A nanobody against a YrhB domain-containing protein

Let's begin with a phenylalanine. It sat on a loop of our target, a YrhB domain-containing protein from Vibrio campbellii, with an arginine next door and its ring surrounded by side chains of the binder, a nanobody. Nothing here was measured: every structure and every effect on binding was predicted.

Here is the target: MTAITYDEAHQIALGYLVQQNCEFELVLVDDKTMTLEFGWAFFYTTKIYQETQNFRYMLGGNAPIIIDNVNGAITVTGTAEPLEYYIEEYRTSRNKI

And here is the starting nanobody: QVQLVESGGGLAKPGGSLRLSCVATGTIVSRSHIGWYRQAPGKDRELVAEIILNGNLNYADSVKGRFTISRDDAKNAVYLQMSDLKSEDTAVYYCNIVVVHHEGYSDSYTEYWGQGTRVTVSS

This is the structural model for those sequences.
Amino acid sequence: MTAITYDEAHQIALGYLVQQNCEFELVLVDDKTMTLEFGWAFFYTTKIYQETQNFRYMLGGNAPIIIDNVNGAITVTGTAEPLEYYIEEYRTSRNKI
Amino acid sequence: QVQLVESGGGLAKPGGSLRLSCVATGTIVSRSHIGWYRQAPGKDRELVAEIILNGNLNYADSVKGRFTISRDDAKNAVYLQMSDLKSEDTAVYYCNIVVVHHEGYSDSYTEYWGQGTRVTVSS
Repeated sequence: MTAITYDEAHQIALGYLVQQNCEFELVLVDDKTMTLEFGWAFFYTTKIYQETQNFRYMLGGNAPIIIDNVNGAITVTGTAEPLEYYIEEYRTSRNKI
Repeated sequence: QVQLVESGGGLAKPGGSLRLSCVATGTIVSRSHIGWYRQAPGKDRELVAEIILNGNLNYADSVKGRFTISRDDAKNAVYLQMSDLKSEDTAVYYCNIVVVHHEGYSDSYTEYWGQGTRVTVSS
């Protein structure tokens, strides 16, 4: 049962970015957003990197976040493995609940 | 495997000109952040000129109006046209290419450096 719309999930993701006490303004990279059967994976970076494309402003450790389409729960993925690994890990853990 | 091969260095007189070339294999120059750096004896390596991914050009103040960075997408090459050379321009010049990786979850980058080409400006 899907209880959260994309627009609601997008607002949740924006809220997450505001809470990330970062020196630079953070923005969602909407073109990269993945739609999944259990929610969405949202990507983000600094506004200045997106605008300038200067690698010196590239954000490190900005793993995408998964937002569940039933309860809006936020899960932070990682940077050590391909994204598909974290998506499958979440899928497996979600099915047990 | 990315490889950068620089050429075009050498001896020049003050007021002269040289054109440095950097030919890349294993990457696409037009989709990369590209630059020229130099290192004079006893000094740190410094940025000379660069083309940022969005196409904007940056130059060190010491070379503005005298040097021009450019690229040739068909030849996959980067150039530095050096004019009105001064003794202070004597250095080893390095080609630098930064490849941004957009695969997967997050952007990252890898820097590649050429072997360097020596420029000597002497009267």

Numbering runs sequentially along each chain, without an antibody scheme. That phenylalanine was target Phe55, and against it lay the binder's His33, from the CDR1 loop, and Val98 and Tyr109, from CDR3. Target Arg56 formed a hydrogen bond with Tyr37 and a salt bridge with Glu50, both in the binder's framework. CDR2 rested on target Thr52 and Gln53, while CDR3 stretched across target Met58 toward Pro64 and Leu83. Each variant was made from the best design so far, which I'll call the parent, and compared with it.

1. Here's the takeaway for Ile52Thr, Ser108Ile and Tyr109Val: predicted binding deteriorated sharply. In the parent, binder Ile52 in CDR2 and Ser108 in CDR3 only grazed the target, whereas Tyr109 lay against target Phe55 and Met58. The variant could not be placed reliably. Trading that broad ring for a small valine is a plausible cause, though the edits were not separated.

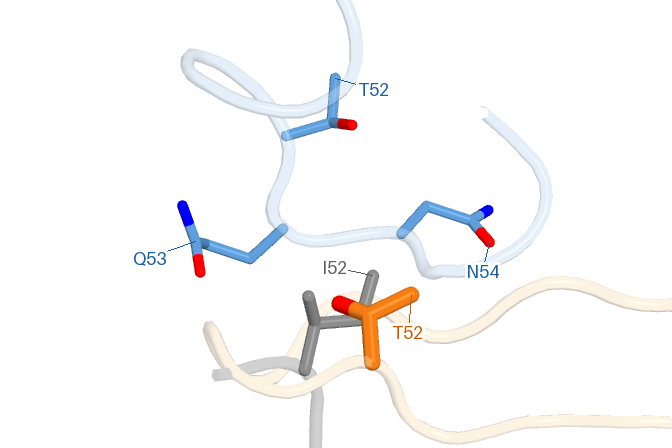
Binder edit Ile52Thr, with the old side chain in gray, the new one in orange, and target Thr52, Gln53 and Asn54 in blue. In every panel, a dashed line is a polar contact in that particular model; the text counts only contacts that most of the models share.

2. The Ser108Val variant showed essentially unchanged binding in the prediction. Serine at this CDR3 position brushed target Met58, and valine did no more, so the added hydrophobic surface apparently found little to cover. The parent stayed.

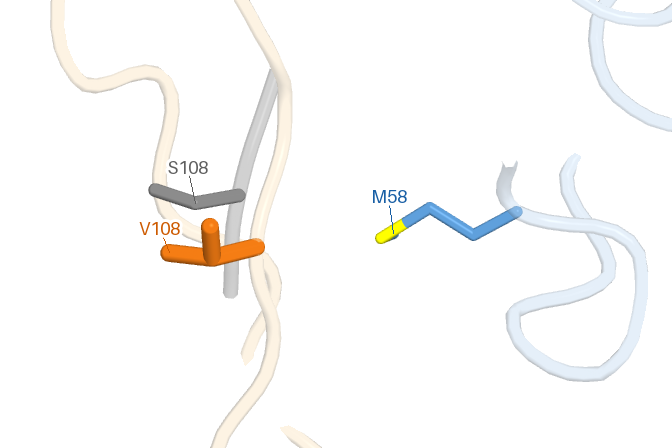
Binder edit Ser108Val beside target Met58.

3. With His33Tyr, Asn54Asp and Gly104Pro, the variant's predicted affinity for the target decreased. Binder His33 had leaned on target Phe55, binder Asn54 had hydrogen-bonded to the backbone of target Thr52, and binder Gly104 had skimmed target Phe43. No dependable structure emerged to show what replaced these contacts. A larger ring, a new charge or a stiffer CDR3 could each have contributed, and none was kept.

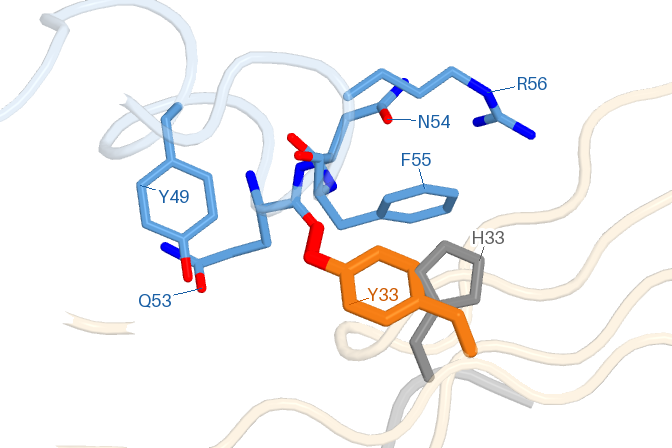
Binder edit His33Tyr with target Tyr49, Gln53, Asn54, Phe55 and Arg56.

4. Per the model, Ser106Tyr probably boosted affinity for the target. This CDR3 serine had made a hydrogen bond to target Asn62; the tyrosine instead lay against both Asn62 and Thr79, suggesting that a large ring could span the two target loops. Its neighbours adjusted too. Binder Tyr105 gained a hydrogen bond to the backbone of target Gly78. Binder Asp107 exchanged its salt bridge with target Lys32 and its hydrogen bond to Tyr49 for hydrogen bonds to target Thr45 and the Leu59 backbone. This variant became the parent.

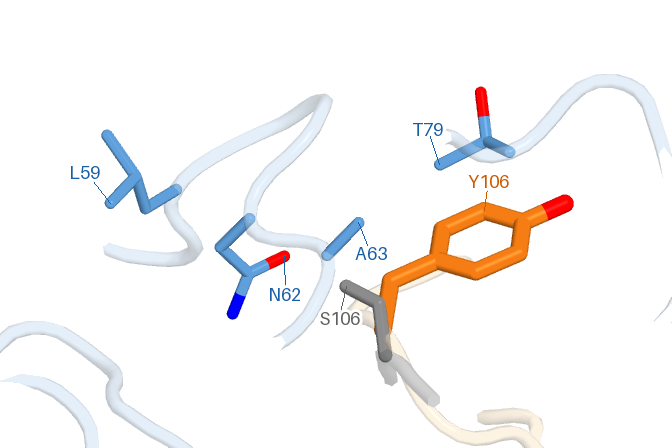
Binder edit Ser106Tyr with target Leu59, Asn62, Ala63 and Thr79.

5. For binding to the target, His33Phe, Ile52Thr and His102Asp together were predicted to be beneficial. Binder Phe33 kept the histidine's contacts with target Asn54 and Phe55 and added Gln53, while binder Thr52 gave up the isoleucine's packing against target Gln53 and Asn54. In CDR3, where His102 had lacked a steady partner, Asp102 hydrogen-bonded to target Tyr49 and, through its backbone, to target Lys32. Either the more hydrophobic ring or the new polar contacts could have helped. All three edits were carried forward.

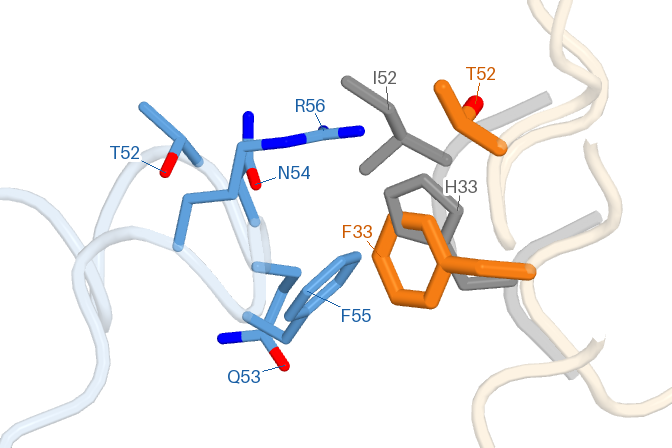
Binder edits His33Phe and Ile52Thr with target Thr52, Gln53, Asn54, Phe55 and Arg56.

6. The takeaway for Ser108Thr was that computed binding deteriorated. Both serine and threonine made only glancing contact with target Met58, and the similarly shaped valine had been tolerated in an earlier parent. The contacts did not explain this loss, and the binder kept its serine.

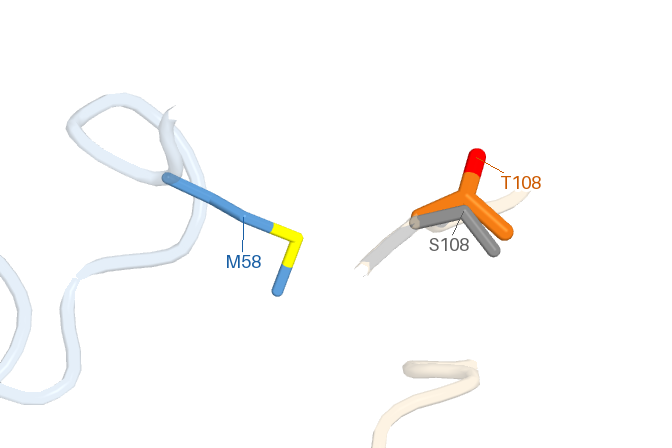
Binder edit Ser108Thr beside target Met58.

7. The Asn54Gly variant showed about the same predicted binding as the parent. By now this CDR2 asparagine had lost its hydrogen bond and merely brushed target Thr52. Glycine made no lasting contact, so there seemed to have been little left to lose. The parent stood.

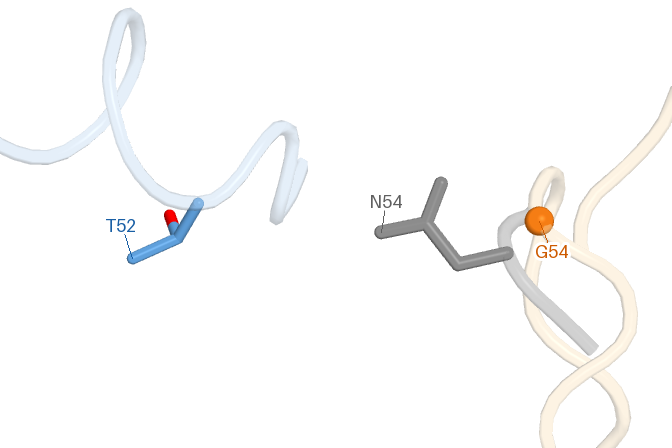
Binder edit Asn54Gly beside target Thr52.

8. With Val98Phe, Tyr105Val and Tyr106Ser, all in CDR3, modelled affinity decreased steeply. Binder Tyr105 had covered target Phe43, Pro64, Pro82 and Leu83 and hydrogen-bonded to the backbones of Gly78 and Glu81; valine has neither the reach nor the hydroxyl for that job. Serine at binder position 106 undid an earlier gain, and phenylalanine at 98 may have crowded target Phe55. No trustworthy complex was obtained to distinguish these possibilities, and the edits were dropped.

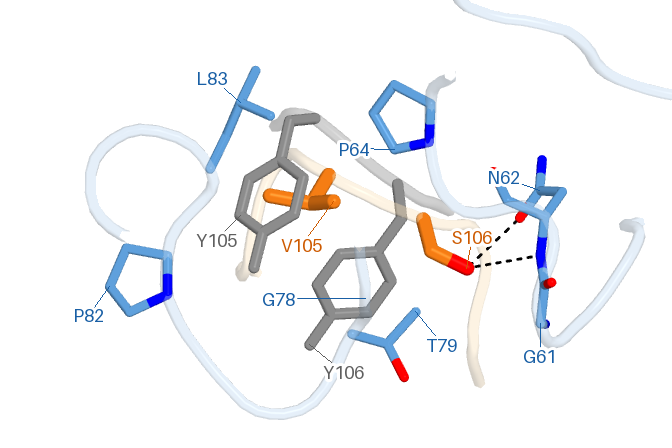
Binder edits Tyr105Val and Tyr106Ser with target Gly61, Asn62, Pro64, Gly78, Thr79, Pro82 and Leu83.

9. Per the model, Glu50Leu, Tyr106Ile and Tyr109Asp probably lowered affinity a great deal. Leucine could not replace the framework glutamate's salt bridge to target Arg56. Isoleucine removed the ring lying on target Gly61, Asn62 and Thr79, and aspartate put a charge where a ring had met hydrophobic target Phe55 and Met58. Any of these might have hurt, but the variant's placement was uncertain. The parent remained.

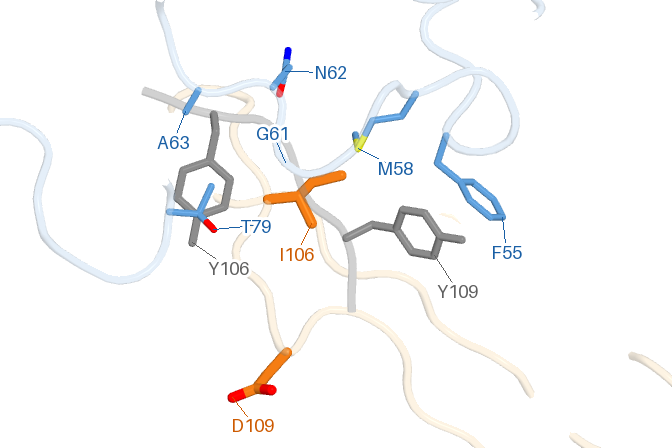
Binder edits Tyr106Ile and Tyr109Asp, laid onto the parent's pose, with target Phe55, Met58, Gly61, Asn62, Ala63 and Thr79.

10. For predicted binding, Ser32Ala was beneficial. Neither side chain at this CDR1 position kept in touch with the target. Elsewhere, binder Arg31 gained a hydrogen bond to target Gln53, while binder Val100 left target Met58 and binder Asp102 lost its backbone bond to target Lys32. An indirect effect on loop shape is possible, though those mixed changes offered no clear explanation. Ala32 joined the parent.

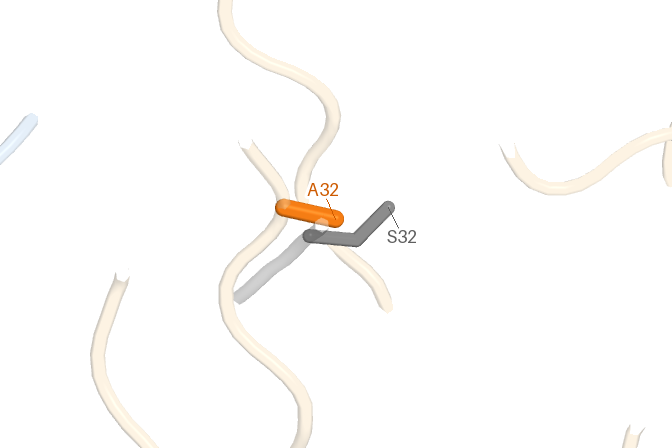
Binder edit Ser32Ala, with no target residue close enough to be drawn.

11. Here's the takeaway for Leu53Pro, Asn54Gly and Gly104Arg: modelled binding improved. None of the new residues held a steady target contact, although binder Leu53 had grazed target Gln53 and the Gly104 backbone had bonded to target Lys32. Instead, binder Val100 returned to target Met58, and binder Asp107 regained its hydrogen bond to target Thr45 and packed against Tyr49. The binder also lost the hydrogen bonds from Arg31 and Asp102, and Tyr105's contact with target Phe43. Perhaps the edits reshaped CDR2 and CDR3, but no single one could be credited. All three went forward.

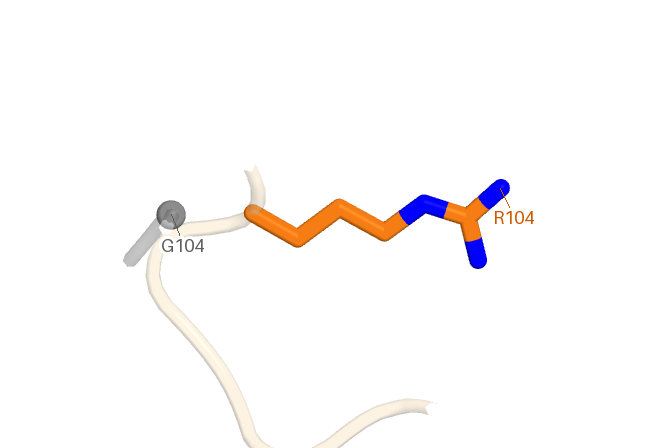
Binder edit Gly104Arg, with no target residue near enough to appear.

12. The Phe33Asn variant showed far poorer predicted binding. The parent's CDR1 ring had rested on target Phe55, and with asparagine there the binder found no convincing position. This edit came alone, so we can reasonably infer that a small polar amide was a poor substitute for ring-against-ring packing. Phe33 stayed.

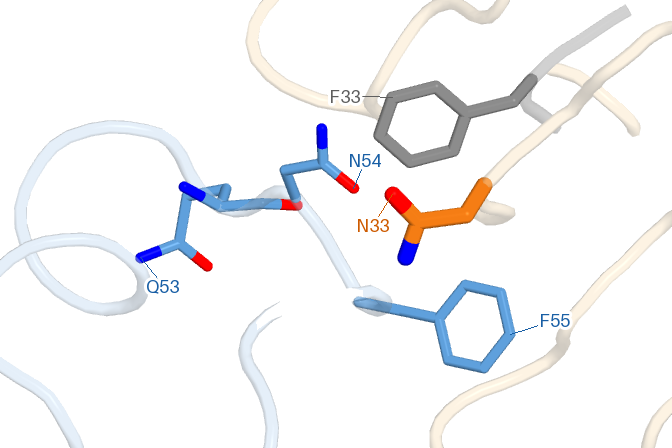
Binder edit Phe33Asn with target Gln53, Asn54 and Phe55.

13. With Phe33Ile, Val98Ala and Tyr109Phe, the variant's expected affinity decreased greatly. All three original side chains had pressed against target Phe55, and Tyr109 against target Met58 as well. Removing a ring, two methyl groups and a hydroxyl may have loosened that enclosure, although the new contacts could not be established. The parent was retained.

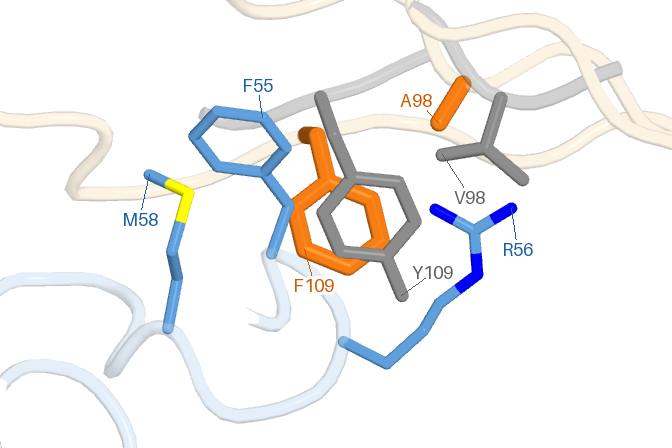
Binder edits Tyr109Phe and Val98Ala with target Phe55, Arg56 and Met58.

14. According to the model, Phe33Arg, Tyr106Thr and Ser108Arg probably lowered affinity severely. The binder lost the ring that had met target Phe55 and the ring that had spanned target Asn62 and Thr79. Long, charged arginines may also have been ill suited to positions beside target Phe55 and Met58. Without a reliable structure, the blame could not be divided, and the variant was set aside.

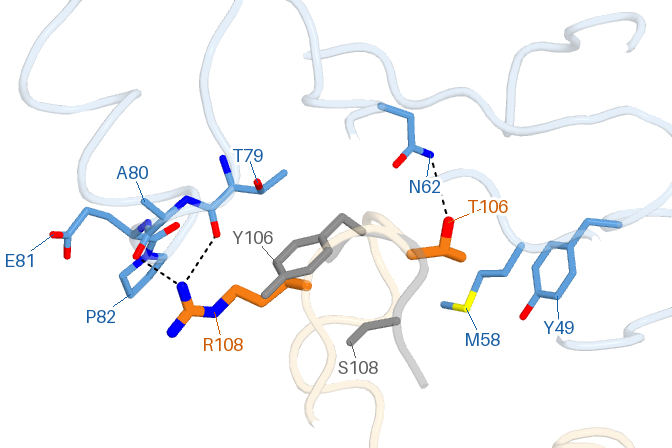
Binder edits Tyr106Thr and Ser108Arg with target Tyr49, Met58, Asn62, Thr79, Ala80, Glu81 and Pro82.

15. For binding to the target, Phe33Leu, Tyr106Asn and Asp107Trp were computed to be highly detrimental. Binder Asp107 had nestled against target Tyr49 and Met58 while hydrogen-bonding to target Thr45, Asn62 and the Leu59 backbone. A bulky tryptophan was unlikely to reproduce that network. But the rings facing target Phe55 and Thr79 went too, and the complex was left poorly defined, so tryptophan's share was unknown. Nothing was carried forward.

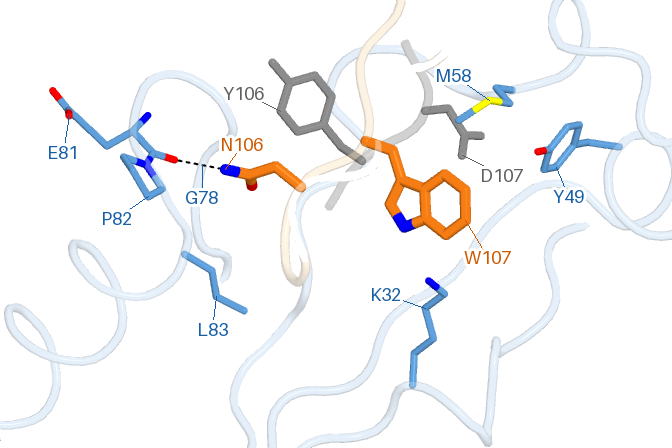
Binder edits Asp107Trp and Tyr106Asn with target Lys32, Tyr49, Met58, Gly78, Glu81, Pro82 and Leu83.

16. The takeaway for Ile28Leu was that predicted binding held steady. Neither residue at this CDR1 position engaged the target consistently, so swapping one hydrophobic isomer for the other presumably left the interface alone. The parent kept isoleucine.

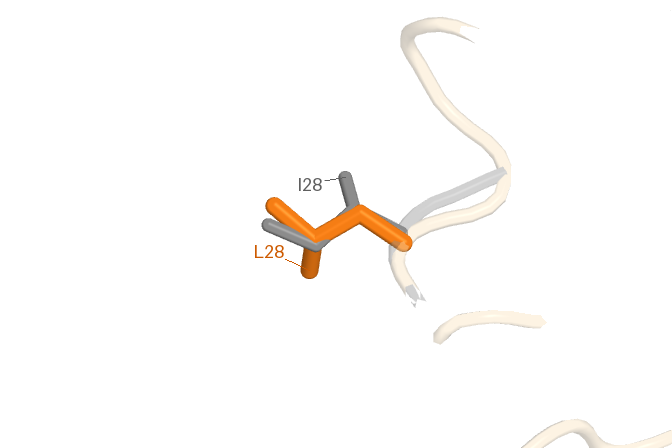
Binder edit Ile28Leu, with no target residue close enough to be shown.

17. The Glu111Tyr variant showed much poorer binding in the model. This CDR3 glutamate had only skimmed target Phe55, yet the tyrosine version could not be positioned with confidence. So light a contact did not account for the loss; the ring might have crowded its neighbours, or the charge might have mattered. Glu111 remained.

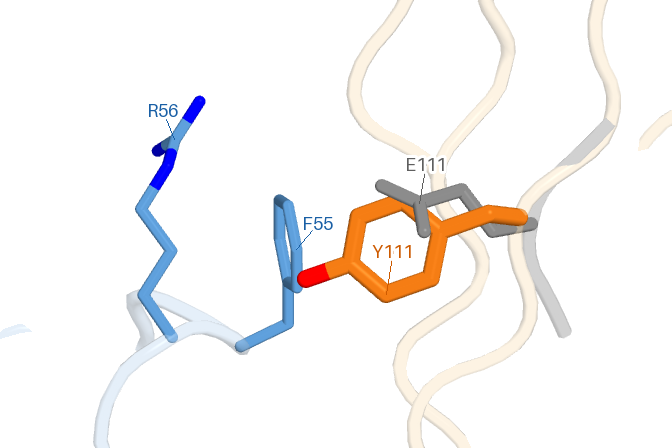
Binder edit Glu111Tyr, laid onto the parent's pose, with target Phe55 and Arg56.

18. The Val98Ile variant's predicted affinity for the target decreased sharply. This CDR3 valine had sat directly against target Phe55, and isoleucine yielded no credible arrangement of the complex. It adds just one carbon, which suggests that there was very little spare room here. The parent kept valine.

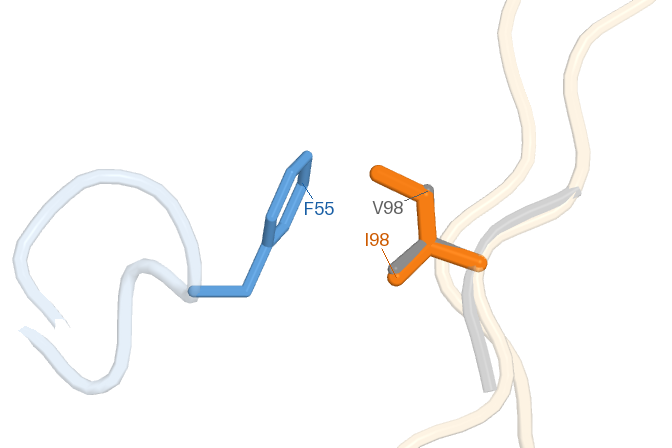
Binder edit Val98Ile, laid onto the parent's pose, with target Phe55.

The best design overall was therefore variant 11, which carried Ser32Ala, His33Phe, Ile52Thr, Leu53Pro, Asn54Gly, His102Asp, Gly104Arg and Ser106Tyr. It was predicted to bind far better than the starting nanobody, and its interface was modelled with confidence.

Here is its sequence: QVQLVESGGGLAKPGGSLRLSCVATGTIVSRAFIGWYRQAPGKDRELVAEITPGGNLNYADSVKGRFTISRDDAKNAVYLQMSDLKSEDTAVYYCNIVVVHDERYYDSYTEYWGQGTRVTVSS

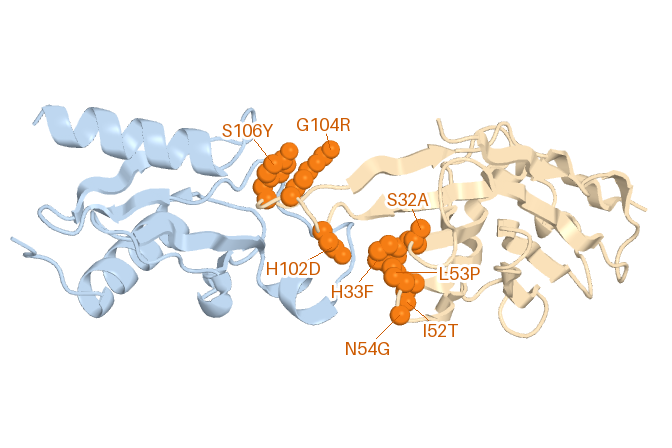
The whole final complex, with the target in pale blue, the binder in pale orange, and side chains that differ from the start as orange spheres.

So what did this target want from a binder? Around target Phe55, the predictions favored a close hydrophobic fit, with phenylalanine at binder position 33, valine at 98 and tyrosine at 109. Single edits supported the first two, while Tyr109, which joined Val100 in covering target Met58, was only changed in combination. Next door, binder Glu50 and Tyr37 supplied a negative charge and a hydrogen bond for target Arg56, though neither was tested alone.

Along CDR3, the favored designs had Tyr105 lying on the target's prolines and Leu83 while bonding to its backbone, Tyr106 spanning target Asn62 and Thr79, and a compact, polar Asp107 bonding to target Thr45, Leu59 and Asn62. Of these, only Tyr106 had its benefit isolated. Positions with little direct contact, such as binder 28, 32 and 54, left room for change.

As for what to avoid, the predictions argued against a small polar residue at binder position 33, extra bulk at 98, threonine at 108, tyrosine at 111, and combinations that stripped the aromatic rings from CDR3.